The target is a protein from Pedobacter annotated as an alpha/beta hydrolase, and the chain used here may be just one domain of it. The binder is a nanobody, and its site spans loops near the target's N terminus, neighbouring strands and the helical C-terminal end, a surface mixing acidic and aromatic side chains.

Target sequence: MKAFYYDIEPYKIEASGMSLTVLPMEDGTYRVCHFGNVVADLYPEITAAGIYWNGFGQLPLWFAEEIGQQIYACEI

Starting nanobody: QVQLVESGGGLVQAGGSLRLSCAASGFPGNNLRMAWYRQAPGKEREWVAAIRTRNGSTKYADSVKGRFTISRDNAKNTVYLQMNSLKPEDTAVYYCYVKQLGVYWGQGTQVTVSA

Residues are numbered sequentially along each chain, without an antibody numbering scheme. Every structure and every change in binding described here is a computer prediction, not a measurement.

At the start, the nanobody's CDR1 meets target Cys74, Glu75 and Ile76, while CDR2 and framework Trp47 lie along target Tyr5 to Glu9. CDR3 occupies the middle, with its Leu101 against target Trp53 and Tyr72. Each variant makes one substitution in the parent, the best design so far.

Arg33Tyr, in CDR1, is predicted to strengthen binding and becomes the parent. The arginine lay against target Pro24 and formed a salt bridge with Glu75, whereas the tyrosine rests against target Tyr6 and Asp7. Binder Arg52 also loses its salt bridge to target Glu9, but the CDR3 backbone gains hydrogen bonds to target Glu75 and Tyr30, and binder Asn31 reaches target Ile76. A better seating of the loops seems to outweigh the lost charge pairs.

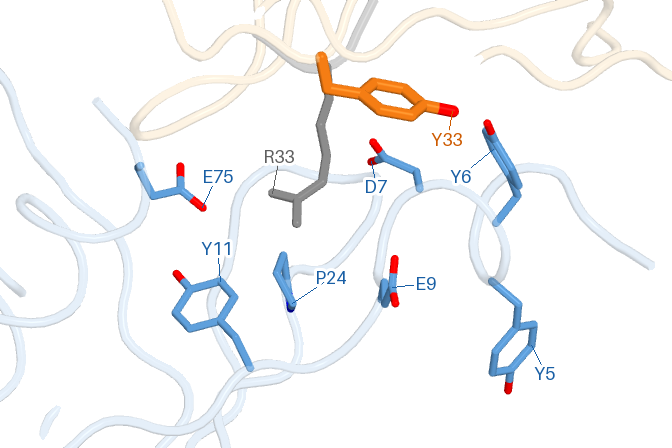
Arg33Tyr near target Tyr6, Asp7, Pro24 and Glu75, with the old side chain gray, the new one orange and target residues blue. The close-ups each come from a single predicted structure, whose polar contacts are dashed; only those that persist from model to model count as bonds in the text.

Val103Ala, in CDR3, comes out ahead in the prediction and is carried forward. Valine pressed against target Asp27 and Gly28, and alanine only grazes that turn. Meanwhile binder Lys59 gains a salt bridge to target Asp7, and binder Lys99 adds contact with target Ile8 and Gly28. Removing bulk may let the rest of the binder settle closer.

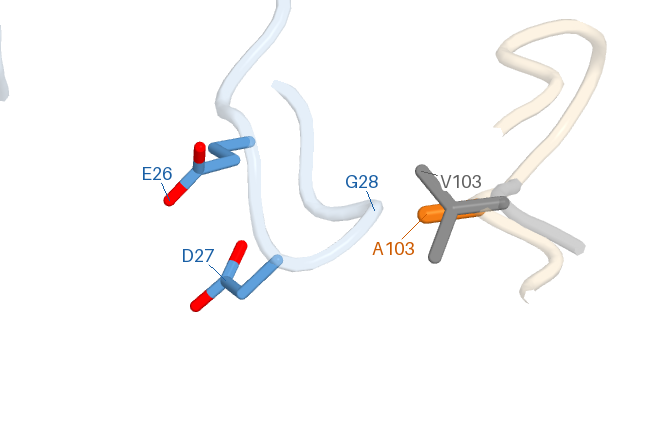
Val103Ala beside target Glu26, Asp27 and Gly28.

With Asn31Ser, in CDR1, the predicted effect is strongly negative. Asparagine hydrogen-bonds to the backbone of target Cys74 and leans on Ile76, but serine holds no lasting contact. It is probably too short to reach the target's C-terminal end, and new contacts from binder Leu32 and Arg52 do not compensate.

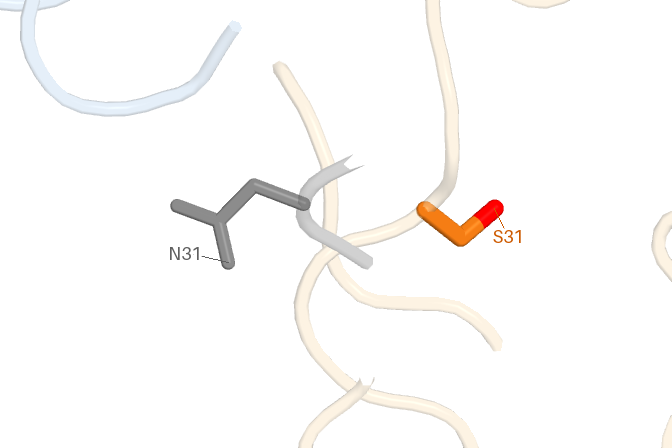
Asn31Ser, with the old binder laid onto the new pose and no target residue near enough to draw.

Lys99Asn, in CDR3, is expected to enhance affinity, so it joins the parent. Lysine stretched across target Ile8, Pro24, Gly28 and Tyr30. Asparagine touches less, but keeps the Ile8 contact and the hydrogen bond to Tyr30, and adds one to the backbone of target Met25. A neutral amide plausibly suits this spot better than a charge with no salt-bridge partner.

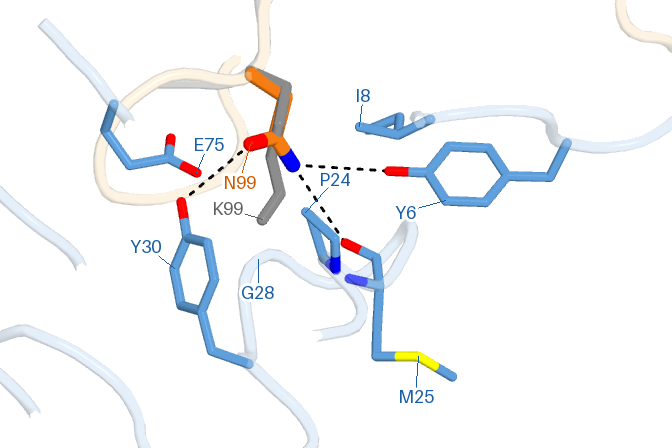
Lys99Asn among target Ile8, Pro24, Met25, Gly28 and Tyr30.

Gly102Gln ranks far lower than the parent. This CDR3 glycine hydrogen-bonds through its backbone to target Tyr30, and with glutamine the complex cannot be placed reliably. There may be no room for a side chain, or the loop may need backbone angles that glycine adopts most easily.

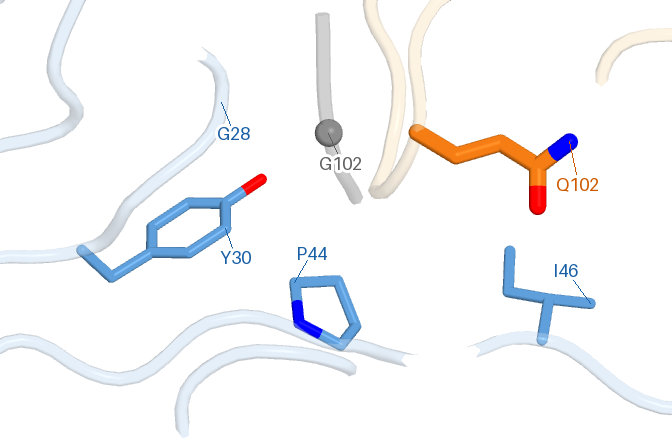
Gly102Gln near target Gly28, Tyr30, Pro44 and Ile46.

Next door, Leu101Tyr is predicted to weaken binding sharply. Leucine nestles against target Trp53, Tyr72 and Glu75. Tyrosine keeps the backbone hydrogen bonds, reaches target Ile51 and even hydrogen-bonds to Trp53, but it no longer lies against Glu75, and binder Asn99 loses its bond to target Tyr30. The larger ring may lever CDR3 out of position, costing more than it adds.

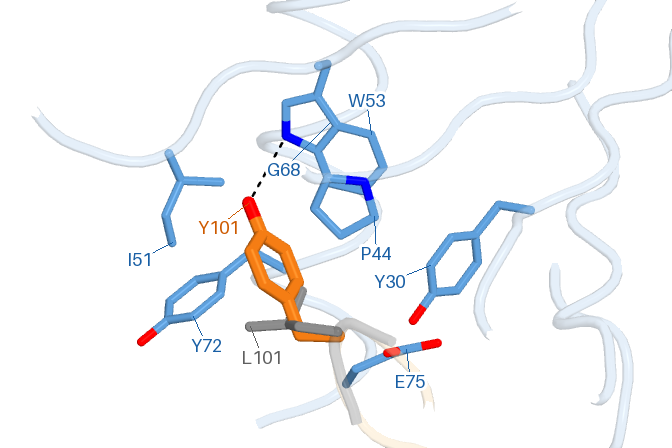
Leu101Tyr among target Tyr30, Ile51, Trp53, Tyr72 and Glu75.

Tyr33Trp comes out far behind in the prediction. In the current parent, the tyrosine rests on target Ile8. Tryptophan keeps that contact and extends to target Phe4, while binder Asn99 loses touch with Ile8. The bigger ring could be crowding its neighbour, though the contacts hardly explain so large a drop.

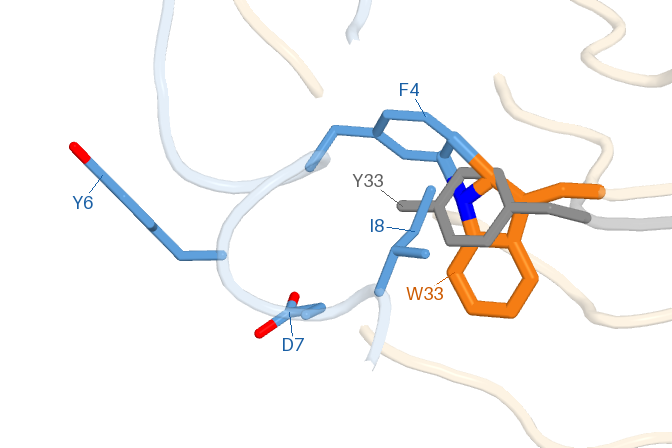
Tyr33Trp beside target Phe4, Tyr6, Asp7 and Ile8.

Tyr33Gly is expected to reduce affinity greatly. The position loses its hold on target Ile8 and the nanobody moves on the surface. Binder Asn31 lets go of target Cys74 and Ile76, and framework Tyr37 no longer lies against target Glu26. Tyrosine thus appears to be a well-sized support for the whole arrangement.

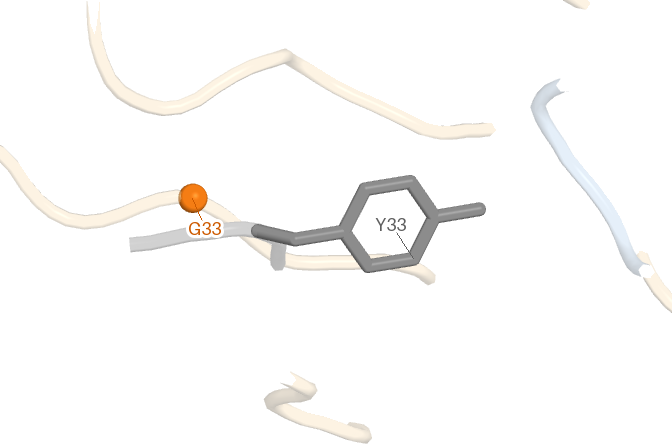
Tyr33Gly, with the old binder superposed on the new pose and no target residue within drawing range.

For Tyr97Trp, at the base of CDR3, the predicted effect is negative. Like tyrosine, tryptophan lies against target Glu26 and hydrogen-bonds to its backbone, and it also reaches target Tyr6 and Ile8. However, binder Asn31 loses target Cys74 and Ile76, and binder Asn99 loses its bond to target Met25. Extra bulk here seems to disturb contacts elsewhere.

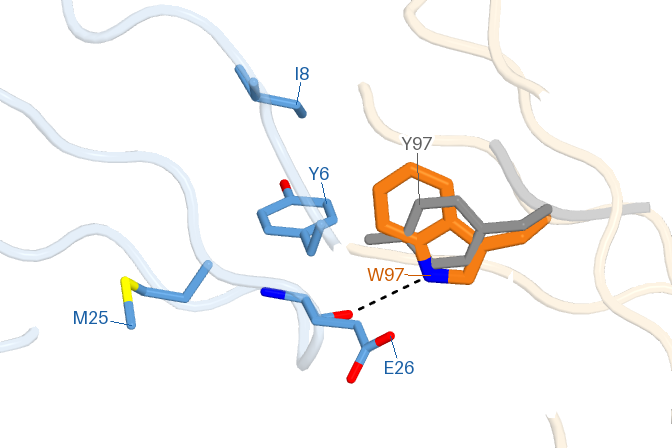
Tyr97Trp among target Tyr6, Ile8, Met25 and Glu26.

Gly102Arg is predicted to weaken binding severely. Where glycine offers its backbone to target Tyr30, arginine leaves no trustworthy model of the complex. Since glutamine does the same, the likely problem is having a long side chain here, whatever its charge.

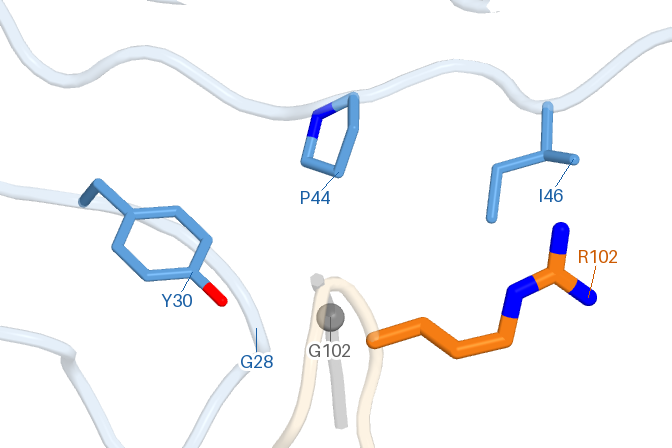
Gly102Arg near target Gly28, Tyr30, Pro44 and Ile46.

Ala103Lys ranks much lower. Alanine now sits against target Asp27, and although lysine might seem a natural partner for this acidic turn, the predicted docking becomes too uncertain to interpret. Together with the valine result, this suggests that small size matters more here than complementary charge.

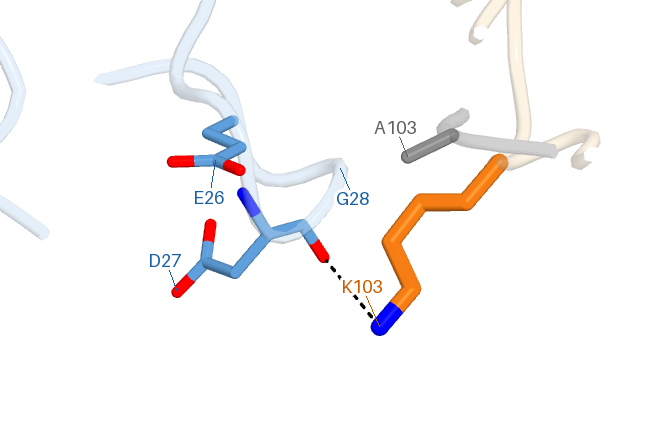
Ala103Lys beside target Glu26, Asp27 and Gly28.

Pro28Asn, in CDR1, comes out about level in the prediction, and the parent keeps its proline. Both side chains touch target Ile76, so this contact apparently does not depend on proline's rigid ring.

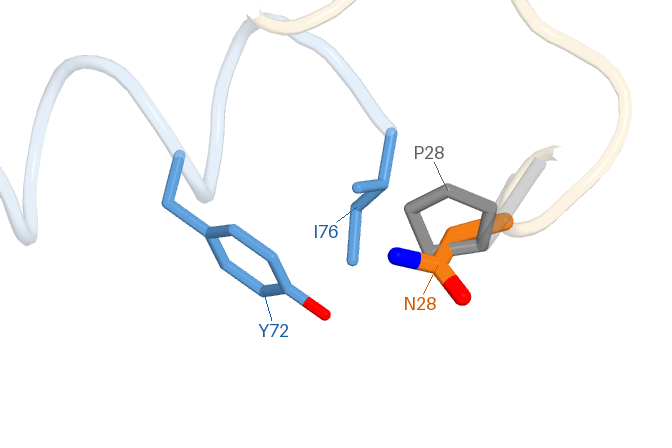
Pro28Asn near target Tyr72 and Ile76.

Gly29Leu is expected to reduce affinity markedly. The CDR1 glycine merely brushes target Ile76, and leucine finds no persistent partner. Binder Asn31 slips off Ile76 and binder Asn99 loses its hydrogen bond to target Tyr30. The effect is probably indirect, through a change in the loop's shape.

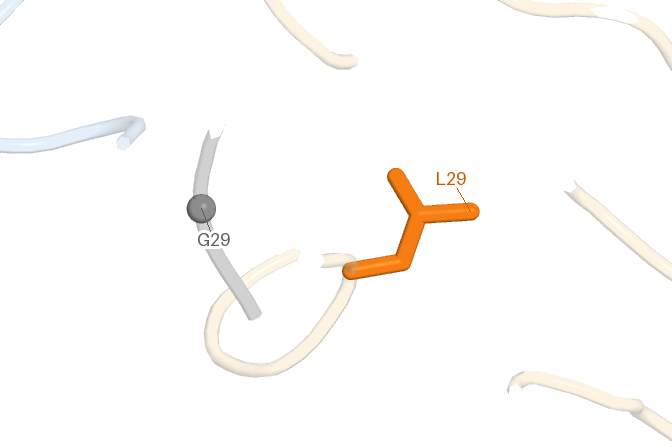
Gly29Leu, with the old binder overlaid on the new pose and no target residue close enough to show.

Asn99Gln leaves predicted binding essentially unchanged and is not adopted. Glutamine retains the contact with target Ile8 and the hydrogen bond to Tyr30, and trades the bond to the Met25 backbone for one to Glu75. Either neutral amide seems to serve, so the Met25 bond itself looks replaceable.

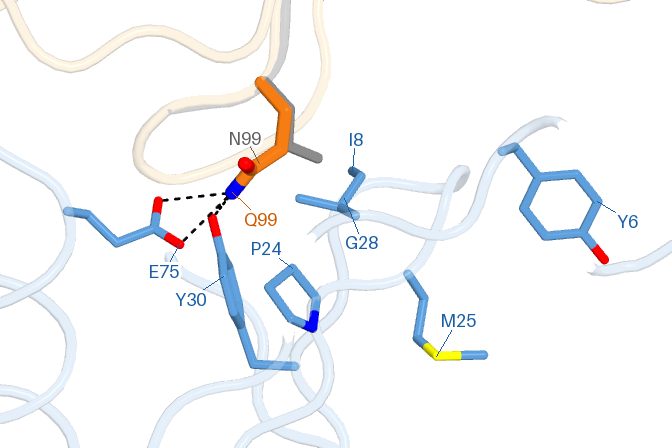
Asn99Gln among target Ile8, Met25, Tyr30 and Glu75.

Tyr97Ser comes out behind in the prediction. Serine gives up both the ring contact and the hydrogen bond with target Glu26, and binder Asn31, Asn99 and Leu101 also shed contacts. With tryptophan losing too, tyrosine appears to have the length needed to reach Glu26 without upsetting its neighbours.

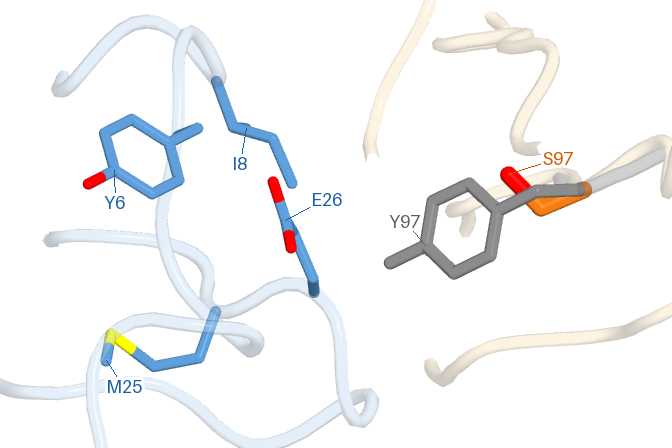
Tyr97Ser near target Tyr6, Ile8, Met25 and Glu26.

Thr53Leu, in CDR2, ranks about the same as the parent, which stays in place. Neither residue makes sustained contact with the target, so the added hydrophobic surface presumably has nothing to act on.

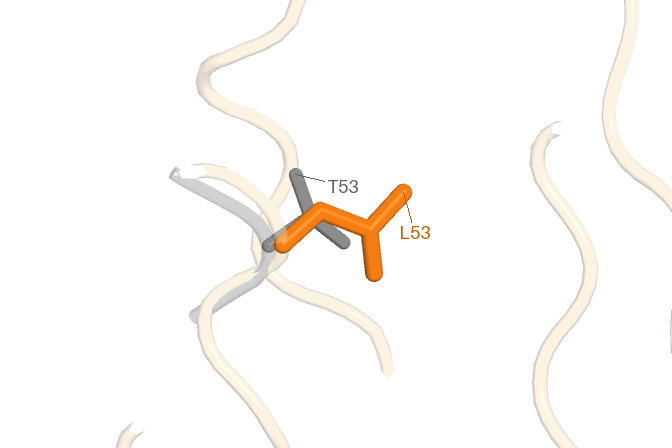
Thr53Leu, with no target residue near enough to draw.

The best design overall is Arg33Tyr/Lys99Asn/Val103Ala. It ranks far higher than the starting nanobody, and its interface is predicted with confidence.

Final nanobody: QVQLVESGGGLVQAGGSLRLSCAASGFPGNNLYMAWYRQAPGKEREWVAAIRTRNGSTKYADSVKGRFTISRDNAKNTVYLQMNSLKPEDTAVYYCYVNQLGAYWGQGTQVTVSA

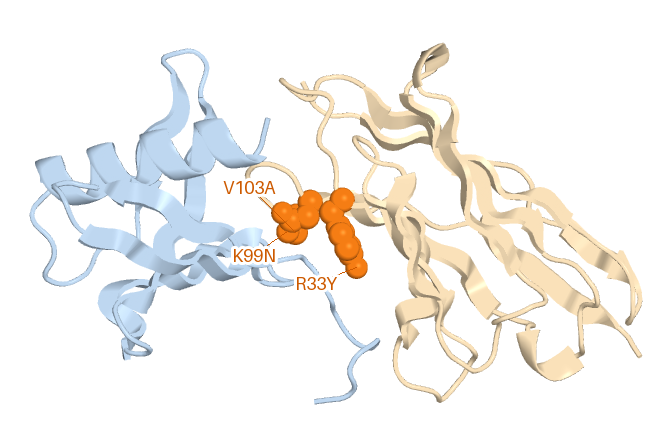
The whole final complex, with the target pale blue, the binder pale orange and the side chains that differ from the start as orange spheres.

The predictions favor a binder whose CDR3 fits the middle of this site closely. That means Leu101 against target Trp53 and Tyr72, Gly102 with its backbone bonded to target Tyr30, a small residue such as alanine at 103 beside target Asp27, and a neutral amide at 99 to hydrogen-bond with Tyr30. On either side, they favor binder Tyr33 on target Ile8, binder Tyr97 at target Glu26, and binder Asn31 holding target Cys74 and Ile76, with glycine kept at 29. Binder Arg52 and Lys59 form salt bridges with target Glu9 and Asp7, and binder Tyr37, Trp47 and Gln100 meet target Glu26, Tyr5 and Glu75, although none of these was varied. Binder positions 28 and 53 tolerate the changes tried.

The predictions argue against larger rings at binder positions 33, 97 and 101, shortened side chains at 31, 33 and 97, and bulk at 29, 102 and 103. Although the target is acidic, positive residues at 33, 99, 102 and 103 all rank below the best neutral choice, so fit appears to count for more than added charge.